# Shaping a minibinder against a bacterial response regulator

The target is a bacterial response regulator, or possibly one domain of it: MHLTIEKENLVVKRGDEVINLTKREYELLLTLMENINVVLARDVLLNKVWGYESEVETNVVDVYIRYLRNKIDRPGEKSYIQTVRGTGYVIRS

The site combines a largely helical surface with an acidic loop. The starting binder has 86 residues: MSLLERIDKLIMDNRPELVSIIKKRISYLGPKKSQKLAEDIVDILPVITYKGGKVDEVLAKVKGKHAELVKKIAKEFYEILKKLAQ

Structure prediction before any mutation:
């Protein structure tokens, strides 16, 4: 079972299961998956997903990572998204 | 479910509606800016629940050209949602 993104249709799949993501969740997951094995800092993720001129607070990244994990992770298995304490988030191969 | 978890659920279950209501209130900023700012304001709300309901702590970190408007509306809507969740 693996996680895939079909960019043309904005579709996220885990195996054969379609996972419905909000726009923010989709953009966050896409950013991480386009940068496999690269730890992306919270401010980098904030700028890529919410934009440089956003008026949100940096912790919004942590909030949406939680929402994303709740939707894509399988019970009893390690999260696809790893936290690197003090730095940010990564998806590893 | 805790009060904070109920508030968080109300925010996320109603995100499109919250964005729409706030966008209408600030529509004088034009359609693109009001949409973007409304989305930003709504996304502050779950940061408040994530930080244990510490409204003033979270809002103190809001910066930008419209920071005072953003803080005012975010606080107002958080308090409404908090009442509804009780």
């Amino acid at each position: 079972m693996h996680l895939t993104i079909e960019k043309e249709n904005l579709v996220v799949k885990r195996g054969d299961e379609v996972i419905n993501l909000t726009k923010r969740e989709y953009e966050l997951l896409l950013t991480l998956m386009e940068n496999i094995n690269v730890v992306l800092a919270r401010d980098v993720l904030l700028n890529k997903v919410w934009g440089y001129e956003s008026e949100v607070e940096t912790n919004v990244v942590d909030v949406y990572i939680r929402y994303l994990r709740n939707k894509i992770d399988r019970p009893g298995e390690k999260s696809y998204i790893q936290t690197v304490r003090g730095t940010g988030y990564v998806i590893r191969s | 479910m805790s009060l904070l978890e109920r508030i968080d659920k109300l925010i996320m279950d109603n995100r499109p509606e919250l964005v729409s209501i706030i966008k209408k209130r600030i529509s004088y900023l034009g359609p693109k800016k009001s949409q973007k700012l409304a989305e930003d304001i709504v996304d502050i709300l779950p940061v408040i629940t994530y930080k244990g309901g510490k409204v003033d702590e979270v809002l103190a970190k809001v910066k930008g050209k419209h920071a005072e408007l953003v803080k005012k509306i975010a606080k107002e809507f958080y308090e409404i949602l908090k009442k509804l969740a009780q």

The target's helices present Arg24, Trp50 and a stretch from Thr58 to Tyr67, while its loop runs from Ser54 to Glu57. Every structure and binding outcome here is computed, not measured. Each candidate carries mutations in the binder and is compared with the reference, the best design so far. Its mutations carry forward only if it becomes the reference.

## The rim of the interface

Lys51Arg/Val58Asn changes residues that graze target Asn59 and Glu57, respectively. Is it true that candidate and reference bind about equally?

False: predicted binding is far worse, and the candidate has no reliable placement on the target. Such marginal contacts do not explain the loss.

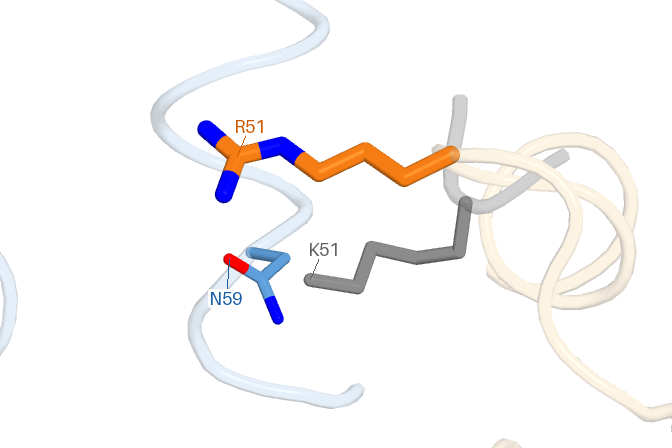
Lys51Arg overlaid on the reference pose near target Asn59, with the old side chain gray, the new one orange and the target blue. Only one of the repeated predictions is pictured each time, with dashes for its possible hydrogen bonds; a bond that most other predictions lack is treated as absent in the text.

Binder Asp8 hydrogen-bonds to target Tyr67, and binder Tyr50 rests on target Asp62 and Val63. How does Asp8Glu/Tyr50Phe alter the interaction?

The modelled interaction is essentially unaltered. Glu8 keeps its hold on Tyr67 and adds a salt bridge to target Arg66, while Phe50 preserves the ring's packing. Exposed salt bridges compete with water, which may limit their value.

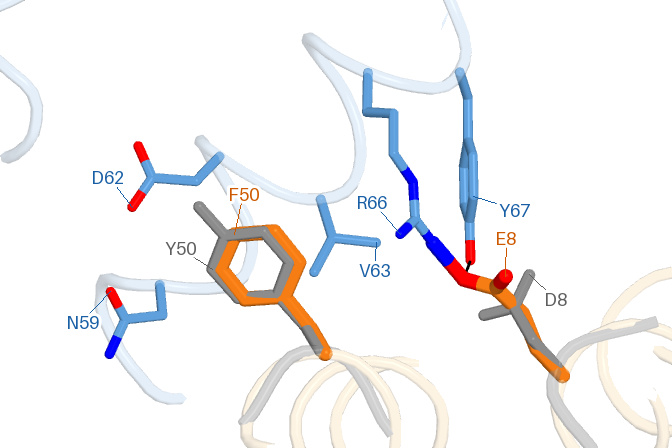
Asp8Glu/Tyr50Phe beside target Asp62, Val63, Arg66 and Tyr67.

Binder Met12 lies against target Tyr64 and Tyr67, and binder Lys65 brushes target Glu55. If Met12Phe/Lys65Pro were the only difference, would binding remain the same?

Yes, it is predicted to stay about level. Phe12 touches only Tyr67, binder Asp8 loses that tyrosine, and binder His66 stops packing against Glu55. These contacts seem to tolerate rearrangement.

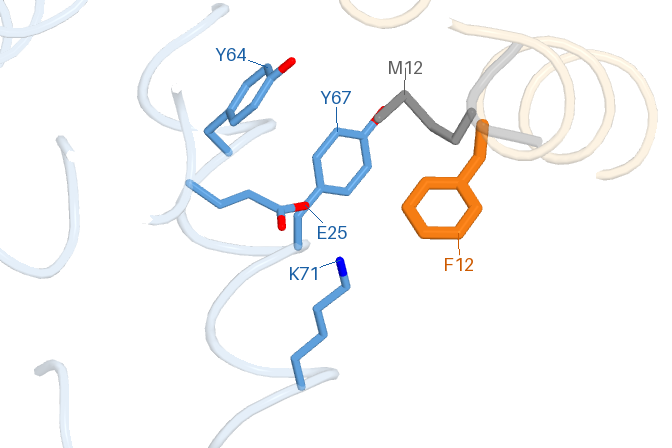
Met12Phe with target Tyr64 and Tyr67.

## Helix 2 and its surroundings

Binder Pro46 sits on target Val63, and binder Val47 nestles against target Asn59 and Val60. Is the effect of Pro46Thr/Val47Tyr on affinity positive, negative or null?

The predicted effect is strongly negative, and no dependable complex emerges. Tyrosine may be too large for the valine's space, though Thr46 could also contribute.

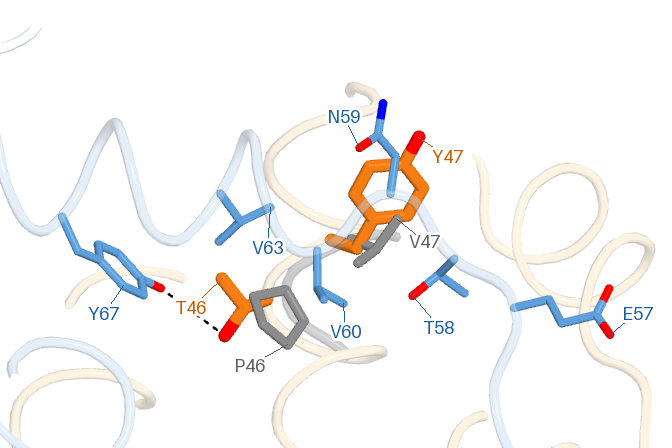
Pro46Thr/Val47Tyr near target Asn59, Val60 and Val63.

Lys36His/Val47Phe replaces that same valine and a lysine that hydrogen-bonds to the backbone of target Trp50, near the like-charged target Arg24. What does it do to the interaction?

It greatly loosens the predicted interaction, leaving the binding mode uncertain. Another ring at position 47 again suggests crowding, but its effect cannot be separated from that of His36.

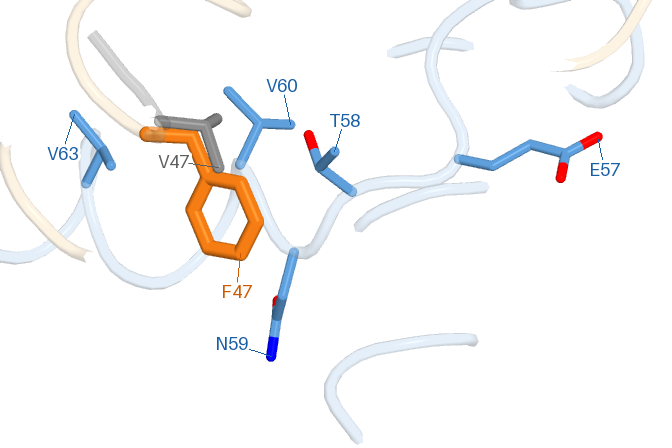
Val47Phe facing target Asn59 and Val60.

Asp8Glu/Thr49Ala lengthens the binder's partner for target Tyr67 and trims a threonine with no lasting target contact. Is it true that binding stays about equal?

True, according to the prediction. Glu8 again reaches target Arg66 while keeping Tyr67, and binder Ala67 loses its backbone hydrogen bond to target Glu55. Once more, the added salt bridge brings no evident net gain.

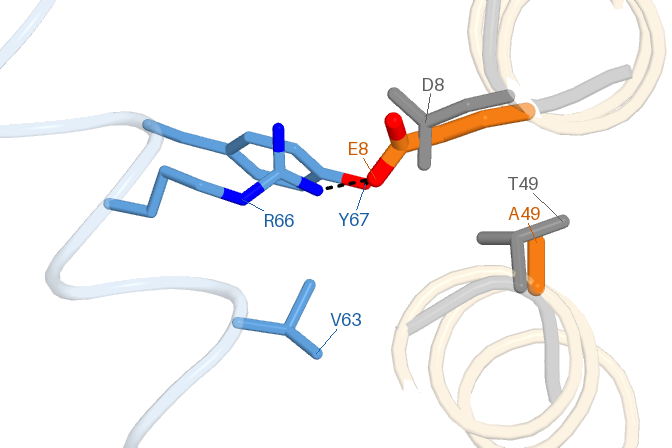
Asp8Glu/Thr49Ala with target Val63, Arg66 and Tyr67.

Binder Glu39 forms a salt bridge with target Arg24, and binder Lys63 skims target Glu55. How does Glu39Gln/Lys63Leu alter the interaction?

The computed interaction is sharply diminished, with no convincing bound arrangement. Removing a negative charge near Arg24 and a positive one near Glu55 may spoil the charge match at either spot.

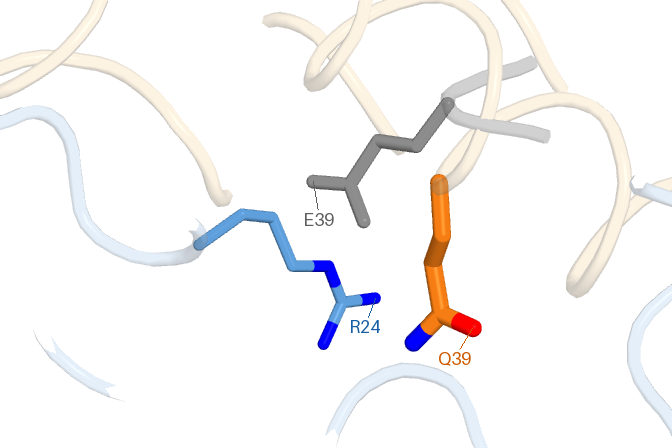
Glu39Gln beside target Arg24.

## Across the target's helical face

Met12Gln/Lys33Gln replaces the methionine on target Tyr64 and Tyr67 and a lysine without a steady target partner. With only these differences, would binding remain the same?

No, it is predicted to increase, and this candidate becomes the reference. Gln12 lies against Tyr67, while Gln33 stays unengaged. Binder Asp40 loses its salt bridge to target Arg24, and binder His66 and Ala67 shed contacts with target Glu55. A polar residue may suit the rim, but the contacts do not explain the gain.

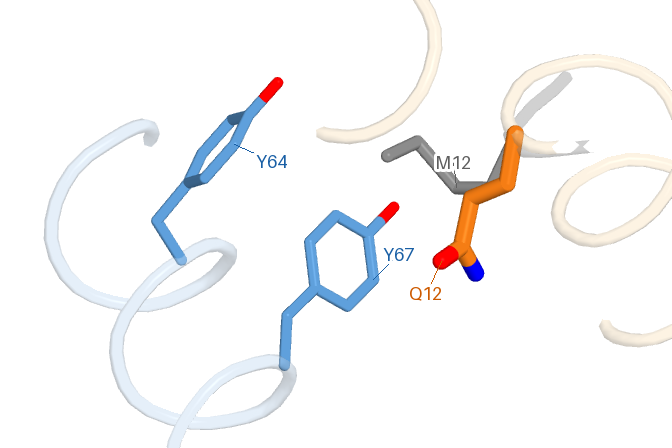
Met12Gln next to target Tyr64 and Tyr67.

Val47Ile/Tyr50Phe adds a carbon against target Asn59 and Val60 and removes a hydroxyl from the ring on target Asp62 and Val63. Is the effect on affinity positive, negative or null?

It is negative in the prediction. Both residues keep their partners, with Ile47 also reaching target Glu57 and Phe50 target Arg66. Since Phe50 appears in an earlier neutral candidate, crowding by isoleucine is plausible, though unproven.

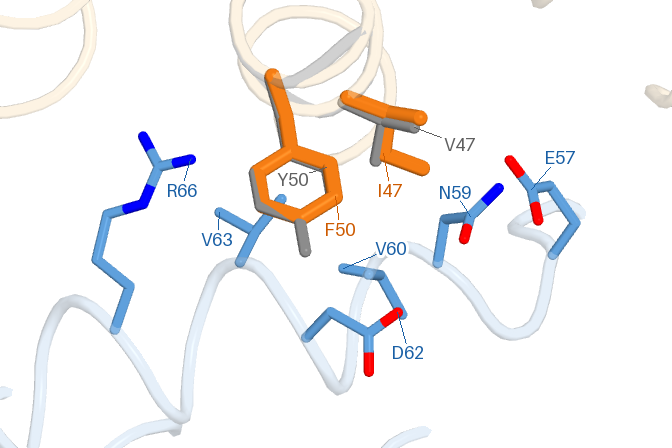
Val47Ile/Tyr50Phe among target Glu57, Asn59, Val60, Asp62, Val63 and Arg66.

Binder Asp43 forms a salt bridge with target Arg24 and hydrogen-bonds to target Trp50 and Tyr64, whereas binder Lys63 hardly meets target Glu55. What does Asp43Pro/Lys63Arg do to the interaction?

It loosens the modelled interaction drastically, and the binder finds no clear position. Proline cannot supply the aspartate's polar network and may also distort helix 2.

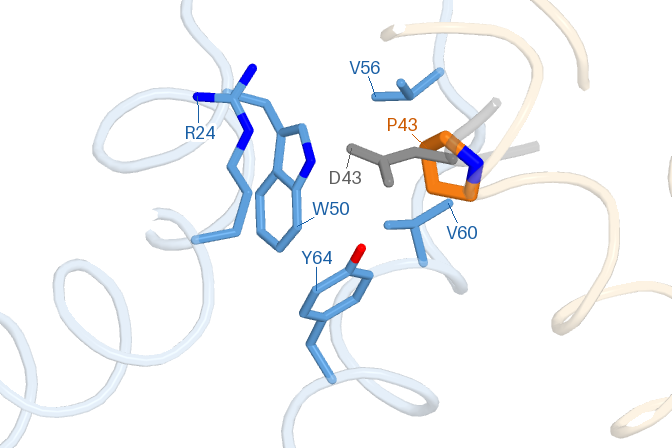
Asp43Pro with target Arg24, Trp50 and Tyr64.

## The acidic loop and its flanks

Binder Lys36 bonds to the backbone of target Trp50, and binder Ile44 covers target Val56. Is it true that Lys36Phe/Ile44Lys binds about as well as the reference?

False: it is expected to bind far worse. Phe36 leans on target Glu53 and Ser54, and Lys44 bonds to the backbone of target Glu55, which loses contacts with binder Leu37, Asp40 and His66. Trading hydrophobic packing for a charge may unsettle the loop, as may losing the bond to Trp50.

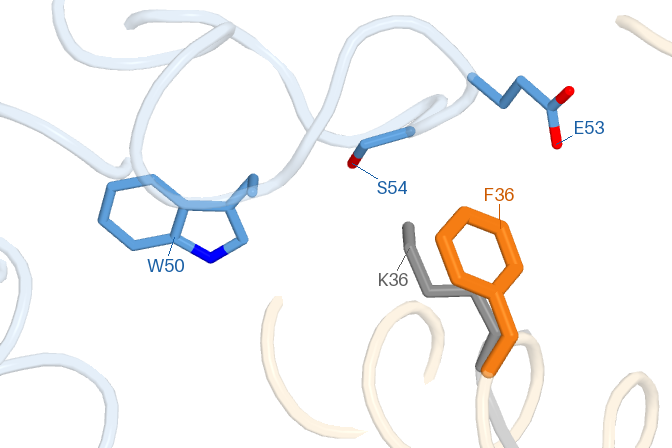
Lys36Phe near target Trp50, Glu53 and Ser54.

Binder Pro46 contacts target Val63, and binder Val58 just reaches target Glu57. How does Pro46Leu/Val58His alter the interaction?

It leaves the predicted interaction about the same. Leu46 settles on target Tyr64 and Tyr67, while His58 remains peripheral. Hydrogen bonds appear to target Tyr64 and Ser54, but binder Glu39 parts from target Arg24 and binder His66 from target Glu55. Gains and losses may cancel.

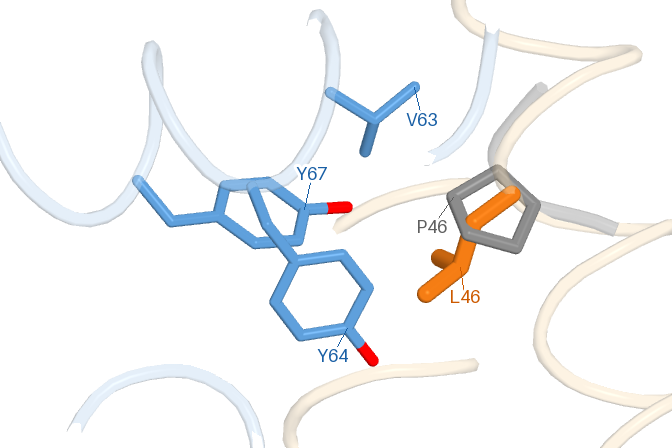
Pro46Leu with target Val63, Tyr64 and Tyr67.

Asp43Met/His66Gln replaces the aspartate linking target Arg24, Trp50 and Tyr64, plus a histidine whose backbone bonds to target Glu55. With nothing else changed, would binding remain the same?

No, predicted binding falls steeply, and no trustworthy complex forms. Methionine suits helices, so the lost carboxylate is a likelier common cause for both position 43 results than helix distortion.

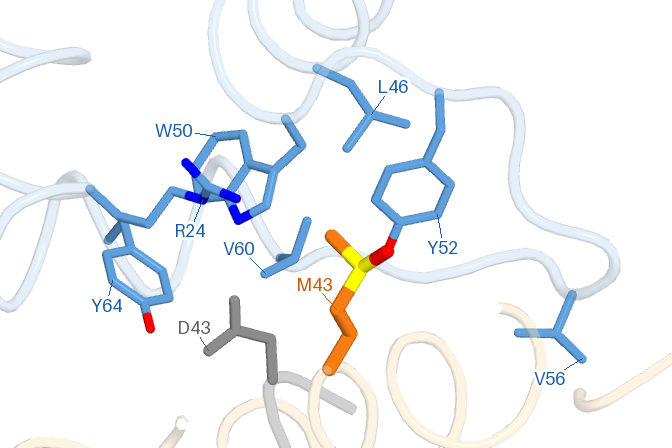
Asp43Met surrounded by target Arg24, Trp50, Val60 and Tyr64.

Gln33Lys/Val62Ile restores lysine at a position off the interface and enlarges a loop valine that lightly touches target Glu55. Is the effect on affinity positive, negative or null?

The computed effect is positive, making this the new reference. Lys33 has no stable target contact and Ile62 still only grazes Glu55, so the contacts offer no explanation. Gln33 is evidently dispensable.

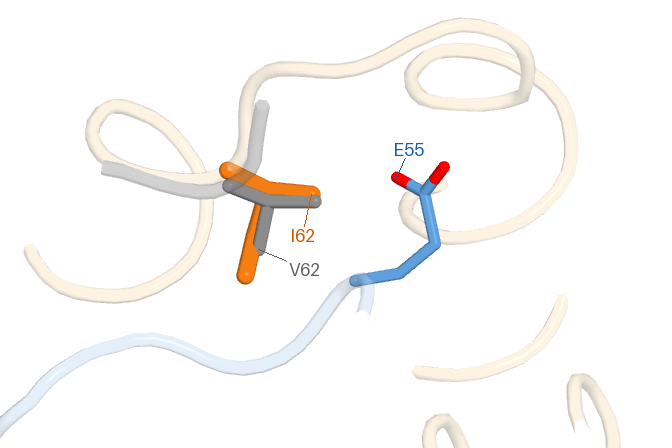
Val62Ile beside target Glu55.

Binder Tyr50 spans target Asp62 and Val63, and binder Lys63 sits at the fringe of target Glu55. What does Tyr50Asn/Lys63Arg do to the interaction?

It loosens the predicted interaction. Asn50 retains only Val63, and although binder Lys51 now meets target Asn59, the backbones of binder Lys65 and His66 release Glu55. The missing ring, a shifted loop or both could be responsible.

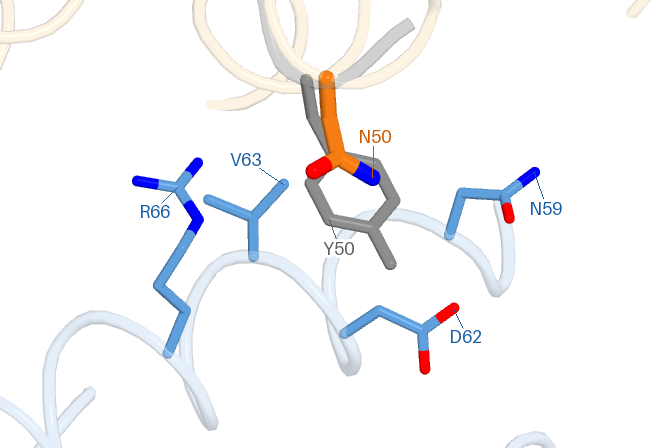
Tyr50Asn near target Asp62, Val63 and Arg66.

Binder Pro46 rests on target Val63, and binder Lys61 now scarcely reaches target Glu57. Is it true that Pro46Leu/Lys61Arg and the reference bind about equally?

False: the candidate is predicted to bind better and becomes the reference. Leu46 again covers target Tyr64 and Tyr67, and Arg61 makes a salt bridge with Glu57 and a hydrogen bond to target Thr58. Binder Arg15 bonds to Tyr64, while binder Glu39 leaves target Arg24. Leu46's earlier neutral result hints that arginine's reach matters, but neither mutation is tested alone.

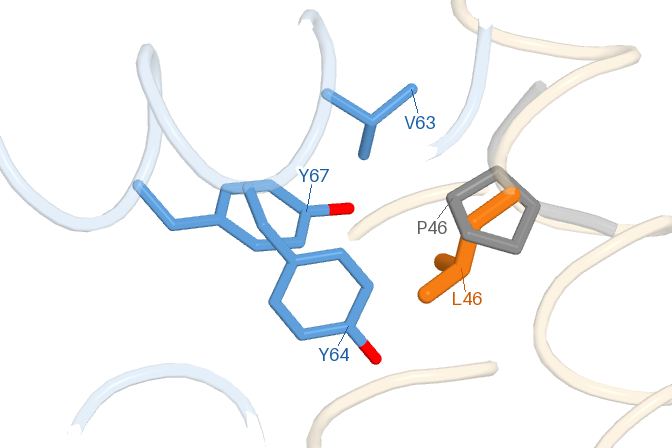
Pro46Leu alongside target Val63, Tyr64 and Tyr67.

Binder Val47 fits against target Asn59 and Val60, with binder Lys51 brushing the same asparagine. How does Val47Phe/Lys51Leu alter the interaction?

The modelled interaction is greatly diminished. Phe47 keeps the valine's partners and extends to target Glu57, while Leu51 makes no lasting contact. Binder Glu39 regains target Arg24, but binder Asp43 loses its packing on target Val60, suggesting that the ring wedges the surfaces apart.

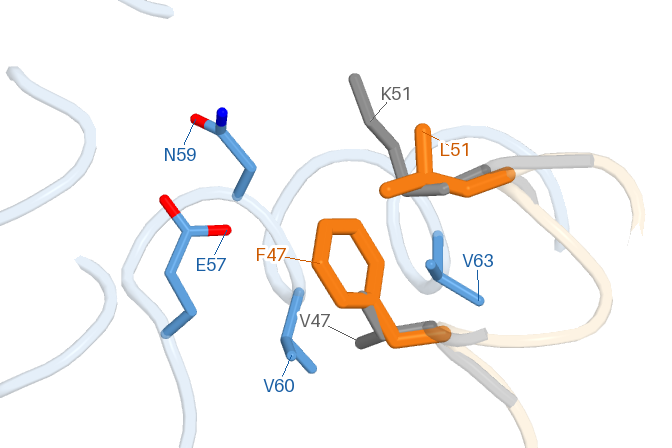
Val47Phe/Lys51Leu with target Glu57, Asn59 and Val60.

## The whole interface

The best design carries Met12Gln/Pro46Leu/Lys61Arg/Val62Ile and is predicted to bind far better than the start, with a confidently modelled interface: MSLLERIDKLIQDNRPELVSIIKKRISYLGPKKSQKLAEDIVDILLVITYKGGKVDEVLARIKGKHAELVKKIAKEFYEILKKLAQ

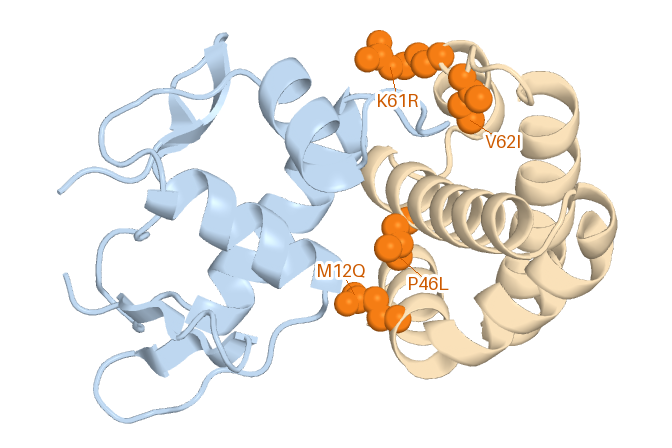
The final complex, with the target pale blue, the binder pale orange and side chains that differ from the start as orange spheres.

The predictions favor a binder centered on helix 2, with Asp43 engaging target Arg24, Trp50 and Tyr64, hydrophobic Ile44 on target Val56, compact Val47 against target Asn59 and Val60, and an aromatic ring at position 50 over target Asp62 and Val63.

Around that center, they favor binder Gln12 and Leu46 at the target's tyrosines, with either acidic residue at position 8. The target's acidic loop is best met by binder Arg61 at Glu57 and by backbone hydrogen bonds from binder residues 64 to 66 at Glu55, with binder Ile62 nearby.

Because the mutations come in pairs, these individual preferences remain inferences. The predictions argue against enlarging binder Val47, replacing Asp43, putting a charge at position 44 or removing the ring at position 50. They also counsel care at the rim, where barely engaged residues can accompany large changes.